A nanobody against a Flavobacteriaceae death domain-containing protein

Let's begin with a glutamate. It sits on a helix of our target, a death domain-containing protein from Flavobacteriaceae, where it pairs with an arginine of the starting nanobody and accepts hydrogen bonds from the backbone of that binder's CDR2 loop. Every structure and outcome in this ranked series of variants is a computer prediction, not a measurement.

Here is the target: MGRILFYLIVFILLGSCKQQASTEAVIEKAEEFFSVDSLPKPNEINDQALTILKEWQEFNGLETTFESLYRVANREDLELVIEDLIEKQKTLEASTYPTTFDKPQIKSRQKVFKTYILKTKGNLEYRSGTKASTIEMINAYNAFRNQFNVIVNSQLDTTLILSE

And here is the starting nanobody: QLQLVESGGGLVQAGGSLRLSCTASGRTFIMGWFRQGPGKEREFVALIRVYLSEKYYADSVKGRFTISRDNAKNTLYLQMNSLKSEDTAVYYCAAGSSFSDDESDYDYWGKGTRVTVSS

Predicted starting complex, target first:
């Protein structure tokens, strides 16, 4: 009776050590995190677009959260940013768009950005491809930001033609 | 406690140039330049989002002034070209968390640096 119980206790302890060693290896691999210095630089929004966007509180909230992406140091930081981006994107979608930017092209860019936010969330959960999807998300956001420039520039070109 | 230290002010002839600097002791998101001329209220000059490099200027300085940032040195710059006598002021560096030209949205302020533009 006592020897059988002793062997069962030893077997349980050995099993726990093997499980812990596997967990530590997974943790070490999953704790490797990319440098934000290797991420694409944000594109600029021109002055004409910024004059309008300055008054759009929900867009500025999204911008502040996106900016914090360049300060993440680990997976947990990135997870927090991703969750906040999801919320800010929902808030932006539900907001009153400036008339100039209430355009299908803007909303199409938002859908692409939302897709890559969710892809990055999934990659964080599975600990695979997180840097690649973060880069895709940044590229989608830069296309979204550039769409404001495209719209304002087309209106400026029209104004210049008419005034001549 | 975030500290902001301006430098680079001085006396310059009209039409000349000056470069102001502001070093921050800690993390910033929005930084701006404000100025206060003799007997006037403090007014907005320029702001930048530190990491997105979004820039916004007061109409009175647009095209003449350029705001920029060196993230490695944690230093904000204001390049002032084609200076006019009305640019004479104490220039203040400020830091906040809102993309705003309203001084009440800035929580941290430097002591200022004096710029005098002579005719």
């Amino acid at each position: 009776m006592g020897r059988i119980l002793f062997y069962l206790i030893v077997f349980i302890l050995l099993g726990s050590c093997k499980q812990q060693a596997s967990t530590e290896a997974v943790i070490e691999k999953a704790e490797e995190f990319f440098s934000v210095d290797s991420l694409p630089k944000p594109n600029e929004i021109n002055d004409q677009a910024l004059t309008i966007l300055k008054e759009w509180q929900e867009f500025n909230g999204l911008e502040t959260t996106f900016e914090s992406l360049y300060r993440v140091a680990n997976r947990e930081d990135l997870e927090l940013v991703i969750e906040d981006l999801i919320e800010k994107q929902k808030t932006l979608e539900a907001s009153t768009y400036p008339t100039t930017f209430d355009k299908p092209q803007i909303k199409s860019r938002q859908k692409v950005f939302k897709t890559y936010i969710l892809k990055t969330k999934g990659n964080l959960e599975y600990r695979s491809g997180t840097k690649a999807s973060t880069i895709e998300m940044i590229n989608a956001y830069n296309a979204f930001r550039n769409q404001f420039n495209v719209i304002v520039n087309s209106q400026l070109d029209t104004t210049l033609i008419l005034s001549e | 406690q975030l500290q902001l230290v301006e430098s680079g002010g001085g006396l310059v002839q009209a039409g000349g140039s000056l470069r102001l600097s502001c070093t921050a002791s800690g993390r910033t998101f929005i930084m701006g330049w404000f100025r206060q001329g003799p007997g006037k209220e403090r007014e907005f000059v320029a702001l930048i989002r530190v990491y997105l490099s979004e820039k916004y200027y007061a109409d009175s300085v647009k095209g003449r002034f350029t705001i920029s940032r060196d993230n490695a040195k944690n230093t904000l710059y204001l390049q002032m070209n084609s200076l006019k006598s009305e640019d004479t002021a104490v220039y203040y560096c400020a830091a906040g968390s809102s993309f705003s030209d309203d001084e009440s949205d800035y929580d941290y302020w430097g002591k200022g640096t004096r710029v005098t533009v002579s005719s």

Numbering runs sequentially along each chain, without an antibody scheme, and our glutamate is target E67. Each mutation is made in the best binder so far, which we call the reference, and is judged against it.

1. We change F to L at position 29, in CDR1, and this is predicted to improve binding. The phenylalanine rests against target R71, while the leucine also reaches E67 and S68. A branched side chain seems to fit this helix better, even though hydrogen bonds from binder T28 and R49 to target R71 and N60, respectively, are lost. This design becomes the reference.

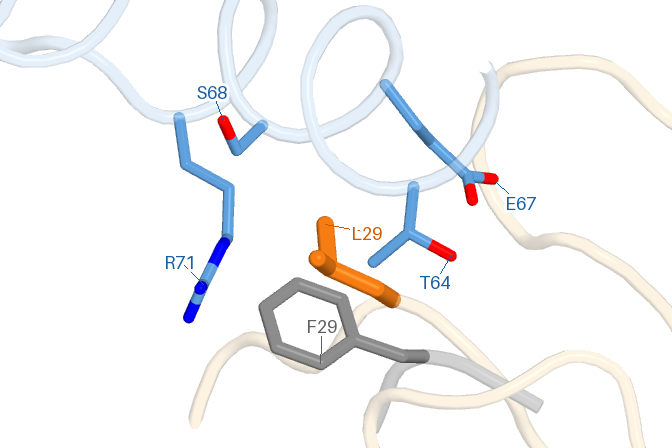
F to L at position 29, with the old side chain gray, the new one orange, and target T64, E67, S68 and R71 blue. The close-ups each come from a single predicted structure, whose polar contacts are dashed; the description keeps to bonds found in a majority of the models.

2. Changing L to E at position 29 is computed to be unfavorable. The leucine's packing gives way to a complex that cannot be modelled reliably. A carboxylate here would lie near target E67, so repulsion is a plausible cause.

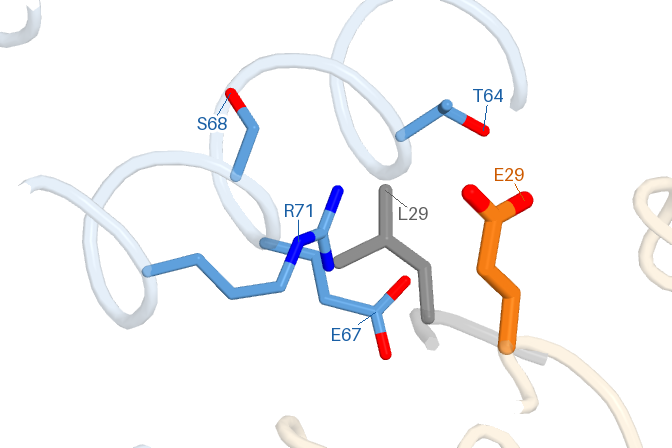
L to E at position 29, beside target E67, S68 and R71.

3. In CDR2, Y to H at position 51 is predicted to impair binding. Histidine keeps the backbone hydrogen bond to target E67 and still lies against E67 and Y70, but loses the tyrosine's contact with R71. The smaller ring apparently covers too little of the helix.

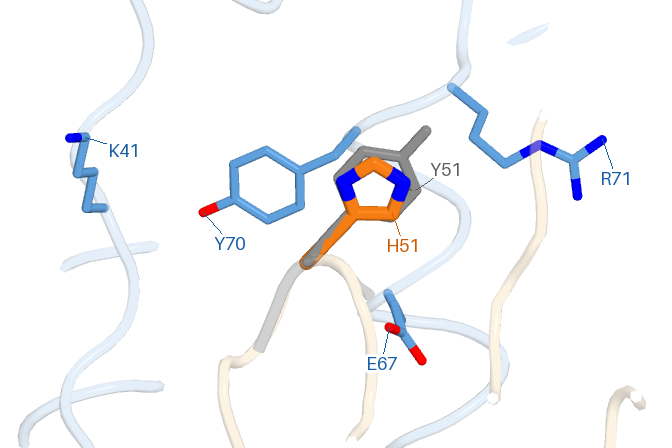
Y to H at position 51, with target E67, Y70 and R71.

4. The mutation Y to Q at position 51 is predicted to be very harmful. No dependable binding geometry emerges, so we have no new contacts to inspect. Taken with the histidine result, this suggests that the surface around target Y70 prefers a ring, and a large one.

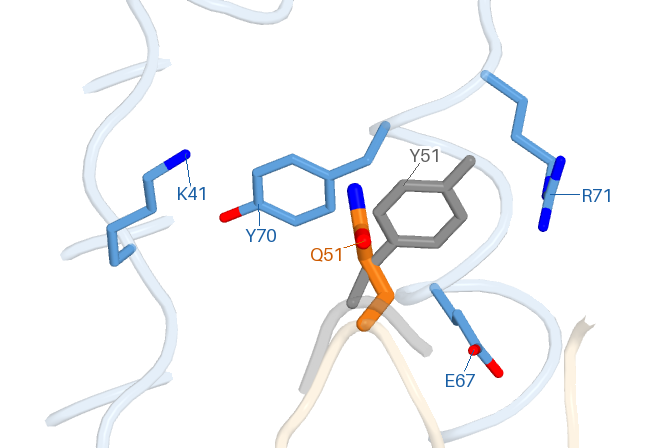
Y to Q at position 51, with target E67, Y70 and R71.

5. Further along CDR2, E to I at position 54 is computed to be unfavorable. Isoleucine keeps the contact with target L50 and removes a negative charge near E63, but gives up the salt bridge to R145. That pairing seems to be worth more than the relief from repulsion, although contacts also shift elsewhere.

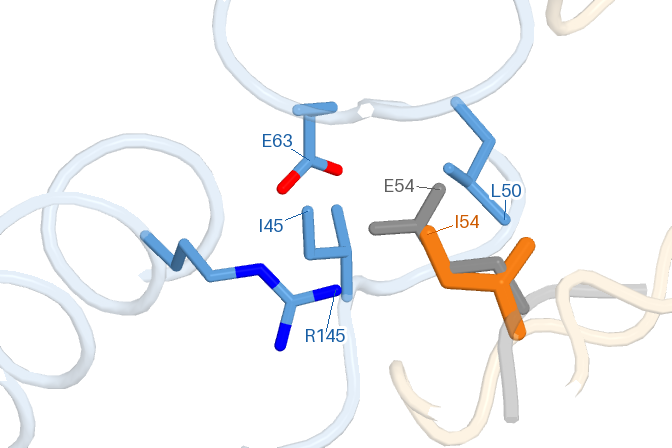
E to I at position 54, among target I45, L50, E63 and R145.

6. Near the start of CDR2, R to L at position 49 is predicted to impair binding severely. The arginine forms a salt bridge with target E67, lies along E63, and hydrogen-bonds to T64 and the backbone of N60. Leucine can supply none of those polar interactions, which may be why the binder finds no convincing placement.

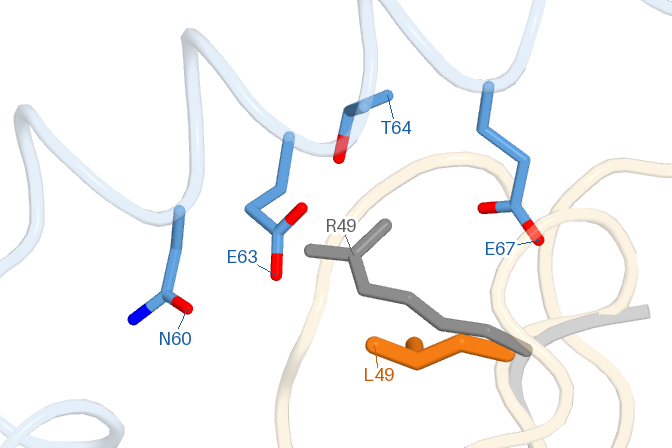
R to L at position 49, overlaid on the reference pose near target N60, E63, T64 and E67.

7. Back in CDR1, L to Q at position 29 is predicted to be harmful. Where leucine sits against target E67, S68 and R71, glutamine only grazes T64, E67 and R71. The backbone of binder L52 also loses its hydrogen bond to target E67. A flexible polar side chain appears to settle poorly on this patch.

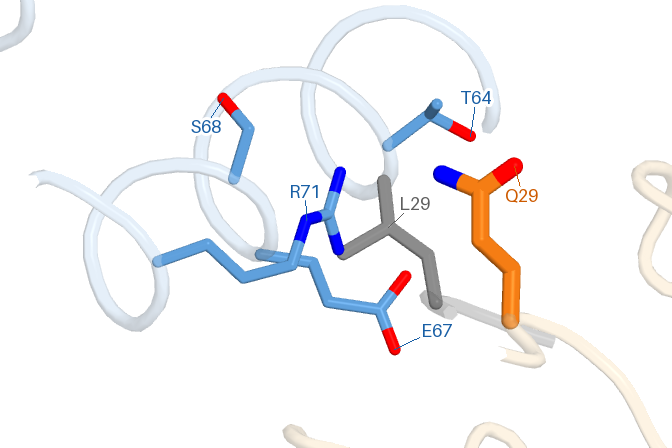
L to Q at position 29, beside target T64, E67, S68 and R71.

8. With R to F at position 49, the design is computed to be strongly unfavorable. The arginine's polar network is replaced by no arrangement we can trust. Phenylalanine offers bulk without charge, and bulk alone seems insufficient beside target E63 and E67.

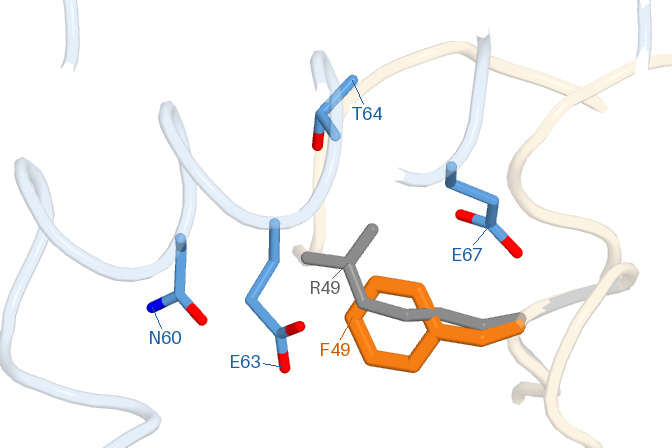
R to F at position 49, overlaid on the reference pose near target N60, E63, T64 and E67.

9. Just past CDR2, Y to R at position 56 is predicted to impair binding greatly. The tyrosine leans on target K54, whereas the arginine variant has no well-defined docking. We may be trading a comfortable contact between ring and lysine for repulsion between positive charges.

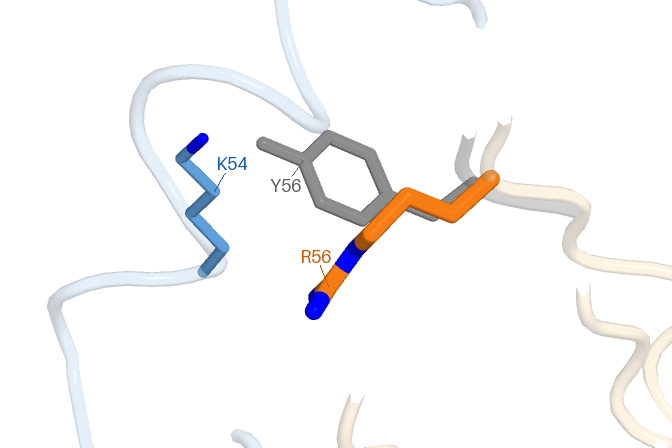
Y to R at position 56, next to target K54.

10. Changing L to R at position 29 is predicted to be very harmful. The model cannot place this binder with any certainty. Target E67 might look like a partner for arginine, but the patch that leucine covers also includes the positive R71. With glutamate and glutamine falling short as well, the likely preference is for nonpolar packing.

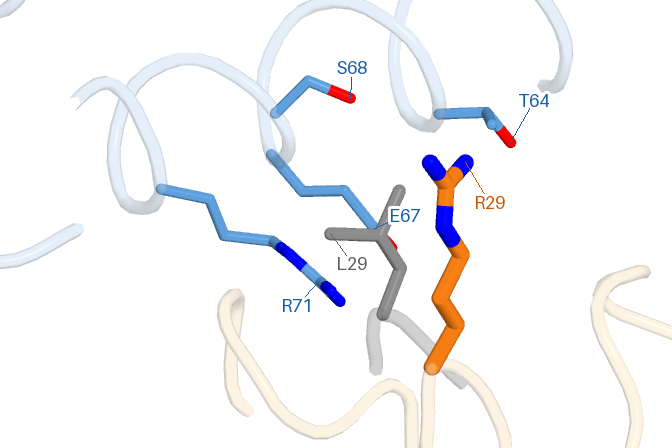
L to R at position 29, beside target E67, S68 and R71.

11. Now take E to D at position 54, which is computed to be favorable. Aspartate retains the salt bridge to target R145 and the contact with L50, and remains near E63. It also meets target I45 and hydrogen-bonds to its backbone. Elsewhere, binder S53 touches target E44, and binder K55 and K62 form salt bridges with E44 and D47, respectively. The shorter acid probably lets this edge of the nanobody sit closer, outweighing the loss of binder R49's hydrogen bonds to target N60 and T64. Our reference now carries L29 and D54.

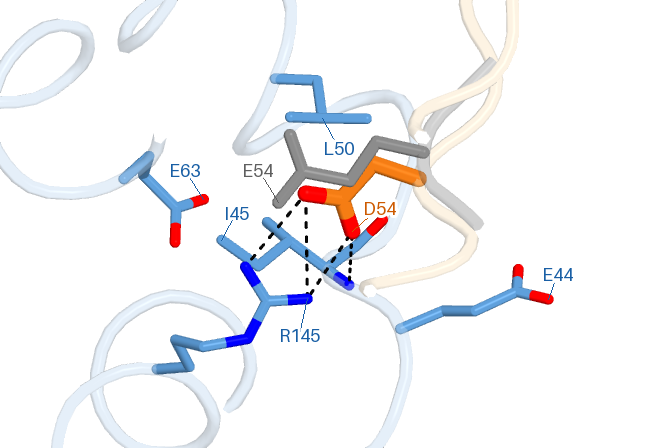
E to D at position 54, among target E44, I45, L50, E63 and R145.

12. The mutation R to N at position 49 is predicted to impair binding sharply. In this reference, arginine still lies against target E63 and pairs with E67; with asparagine, the binder's placement is uncertain. Leucine, phenylalanine and asparagine all lack arginine's long reach and positive charge, which are probably what this acidic spot requires.

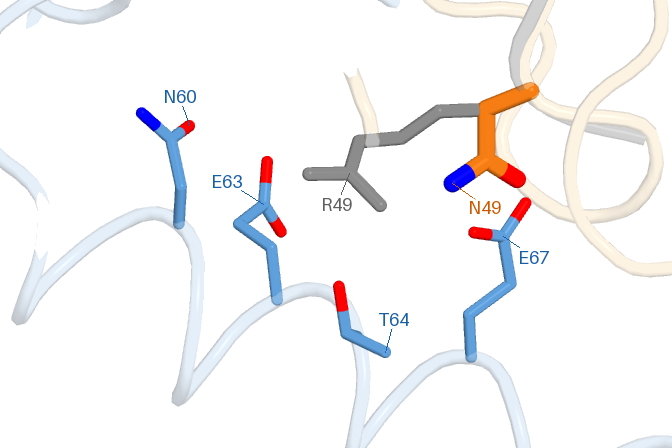
R to N at position 49, overlaid on the reference pose near target N60, E63, T64 and E67.

13. Within CDR2, S to G at position 53 is predicted to be harmless, leaving binding about the same. Serine rests on target E44 and glycine hardly reaches it, so that contact seems to contribute little. The reference keeps its serine.

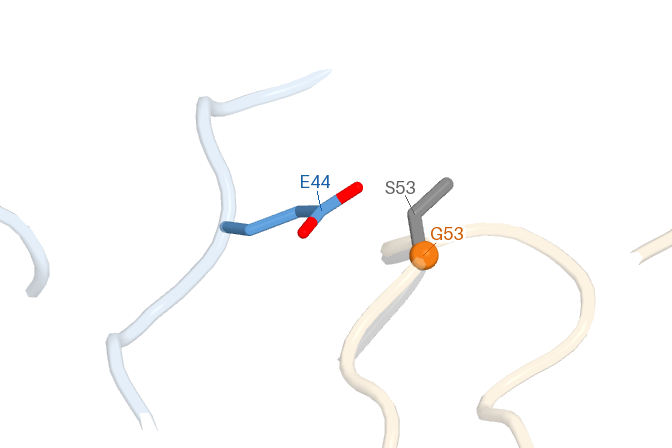
S to G at position 53, next to target E44.

14. Changing D to F at position 54 is computed to be highly unfavorable. The ring still contacts target I45 and L50, but the hydrogen bond to I45 and the salt bridge to R145 disappear. Binder V50, Y51 and L52 also lose their backbone hydrogen bonds to target E67. Like isoleucine, phenylalanine removes the charge, and its bulk may additionally push the loop out of place.

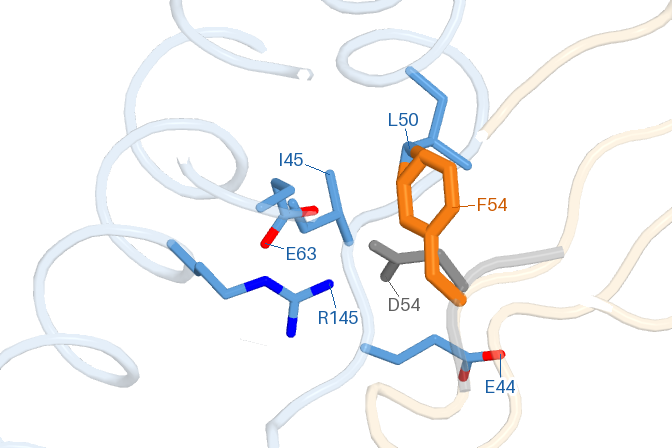
D to F at position 54, among target I45, L50, E63 and R145.

15. In the middle of CDR2, L to D at position 52 is predicted to be very harmful. Leucine nestles among target P42, F66, E67 and R145, with its backbone bonded to E67. The aspartate variant yields no credible complex, plausibly because it puts a negative charge into a partly greasy pocket beside our glutamate.

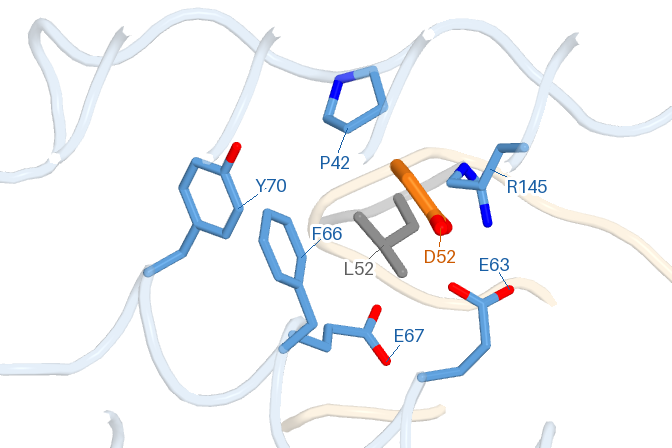
L to D at position 52, overlaid on the reference pose near target P42, F66, E67 and R145.

16. At the end of CDR2, K to R at position 55 is computed to be roughly neutral. Either side chain forms a salt bridge with target E44, and added packing between binder D101 and target K54 makes no evident difference. Lysine stays in the reference.

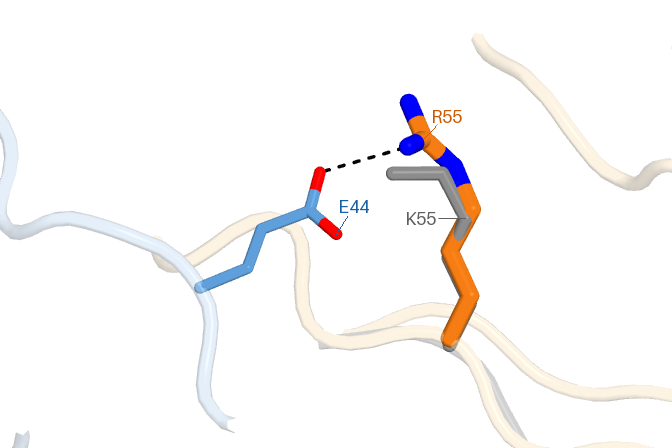
K to R at position 55, next to target E44.

17. Over in CDR3, S to E at position 97 is predicted to be helpful. Serine merely brushes target T64, whereas glutamate reaches R71 and forms a salt bridge. Binder Y56 also gains contact with target L50. The new charge pair is the likeliest source of the gain, and this design becomes the reference.

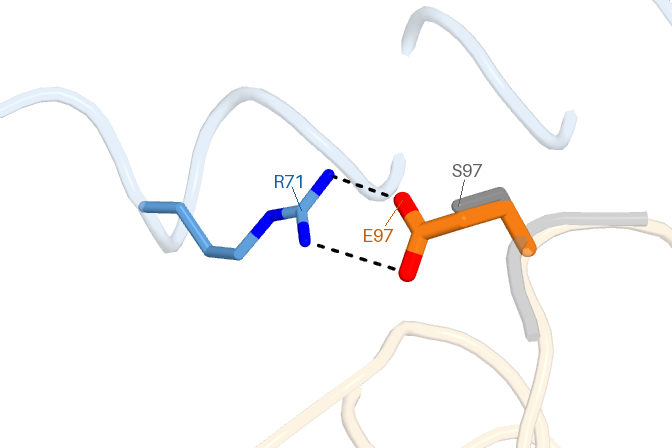
S to E at position 97, next to target R71.

The best design overall therefore combines F to L at position 29, E to D at position 54 and S to E at position 97. It is predicted to bind far better than the starting nanobody, and its interface is modelled with confidence.

Here is its sequence: QLQLVESGGGLVQAGGSLRLSCTASGRTLIMGWFRQGPGKEREFVALIRVYLSDKYYADSVKGRFTISRDNAKNTLYLQMNSLKSEDTAVYYCAAGESFSDDESDYDYWGKGTRVTVSS

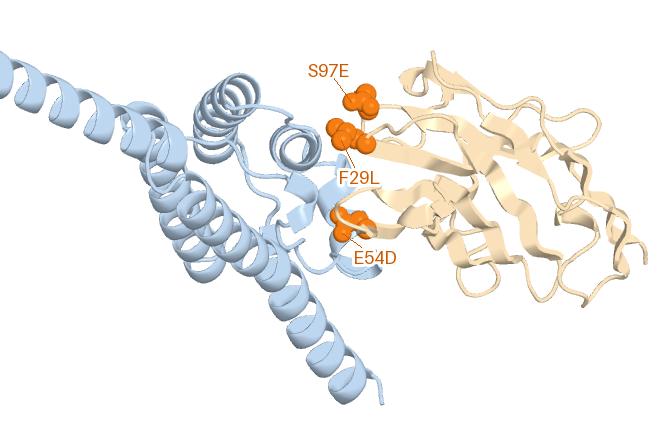
The whole final complex, with the target pale blue, the binder pale orange, and side chains that differ from the start as orange spheres.

So what does this target want from a binder? The predictions favor surrounding target E67, with an arginine at binder position 49 for the salt bridge and the backbone of positions 50 to 52 for hydrogen bonds. Around that center they favor close packing: leucine at 29 against the helix, a large aromatic ring at 51 across target Y70 and R71, and leucine at 52 by target P42 and F66. Binder Y56 and F99 cover target L50 and K54, though F99 is never varied here.

At the edges, the predictions favor matched charges: a short acid at binder position 54 for target R145, glutamate at 97 for target R71, and either lysine or arginine at 55 for target E44. Position 53 tolerates serine or glycine. They argue against polar or charged side chains at 29, smaller ones at 51, an acid at 52, hydrophobic replacements at 54, arginine at 56, and giving up the arginine at 49.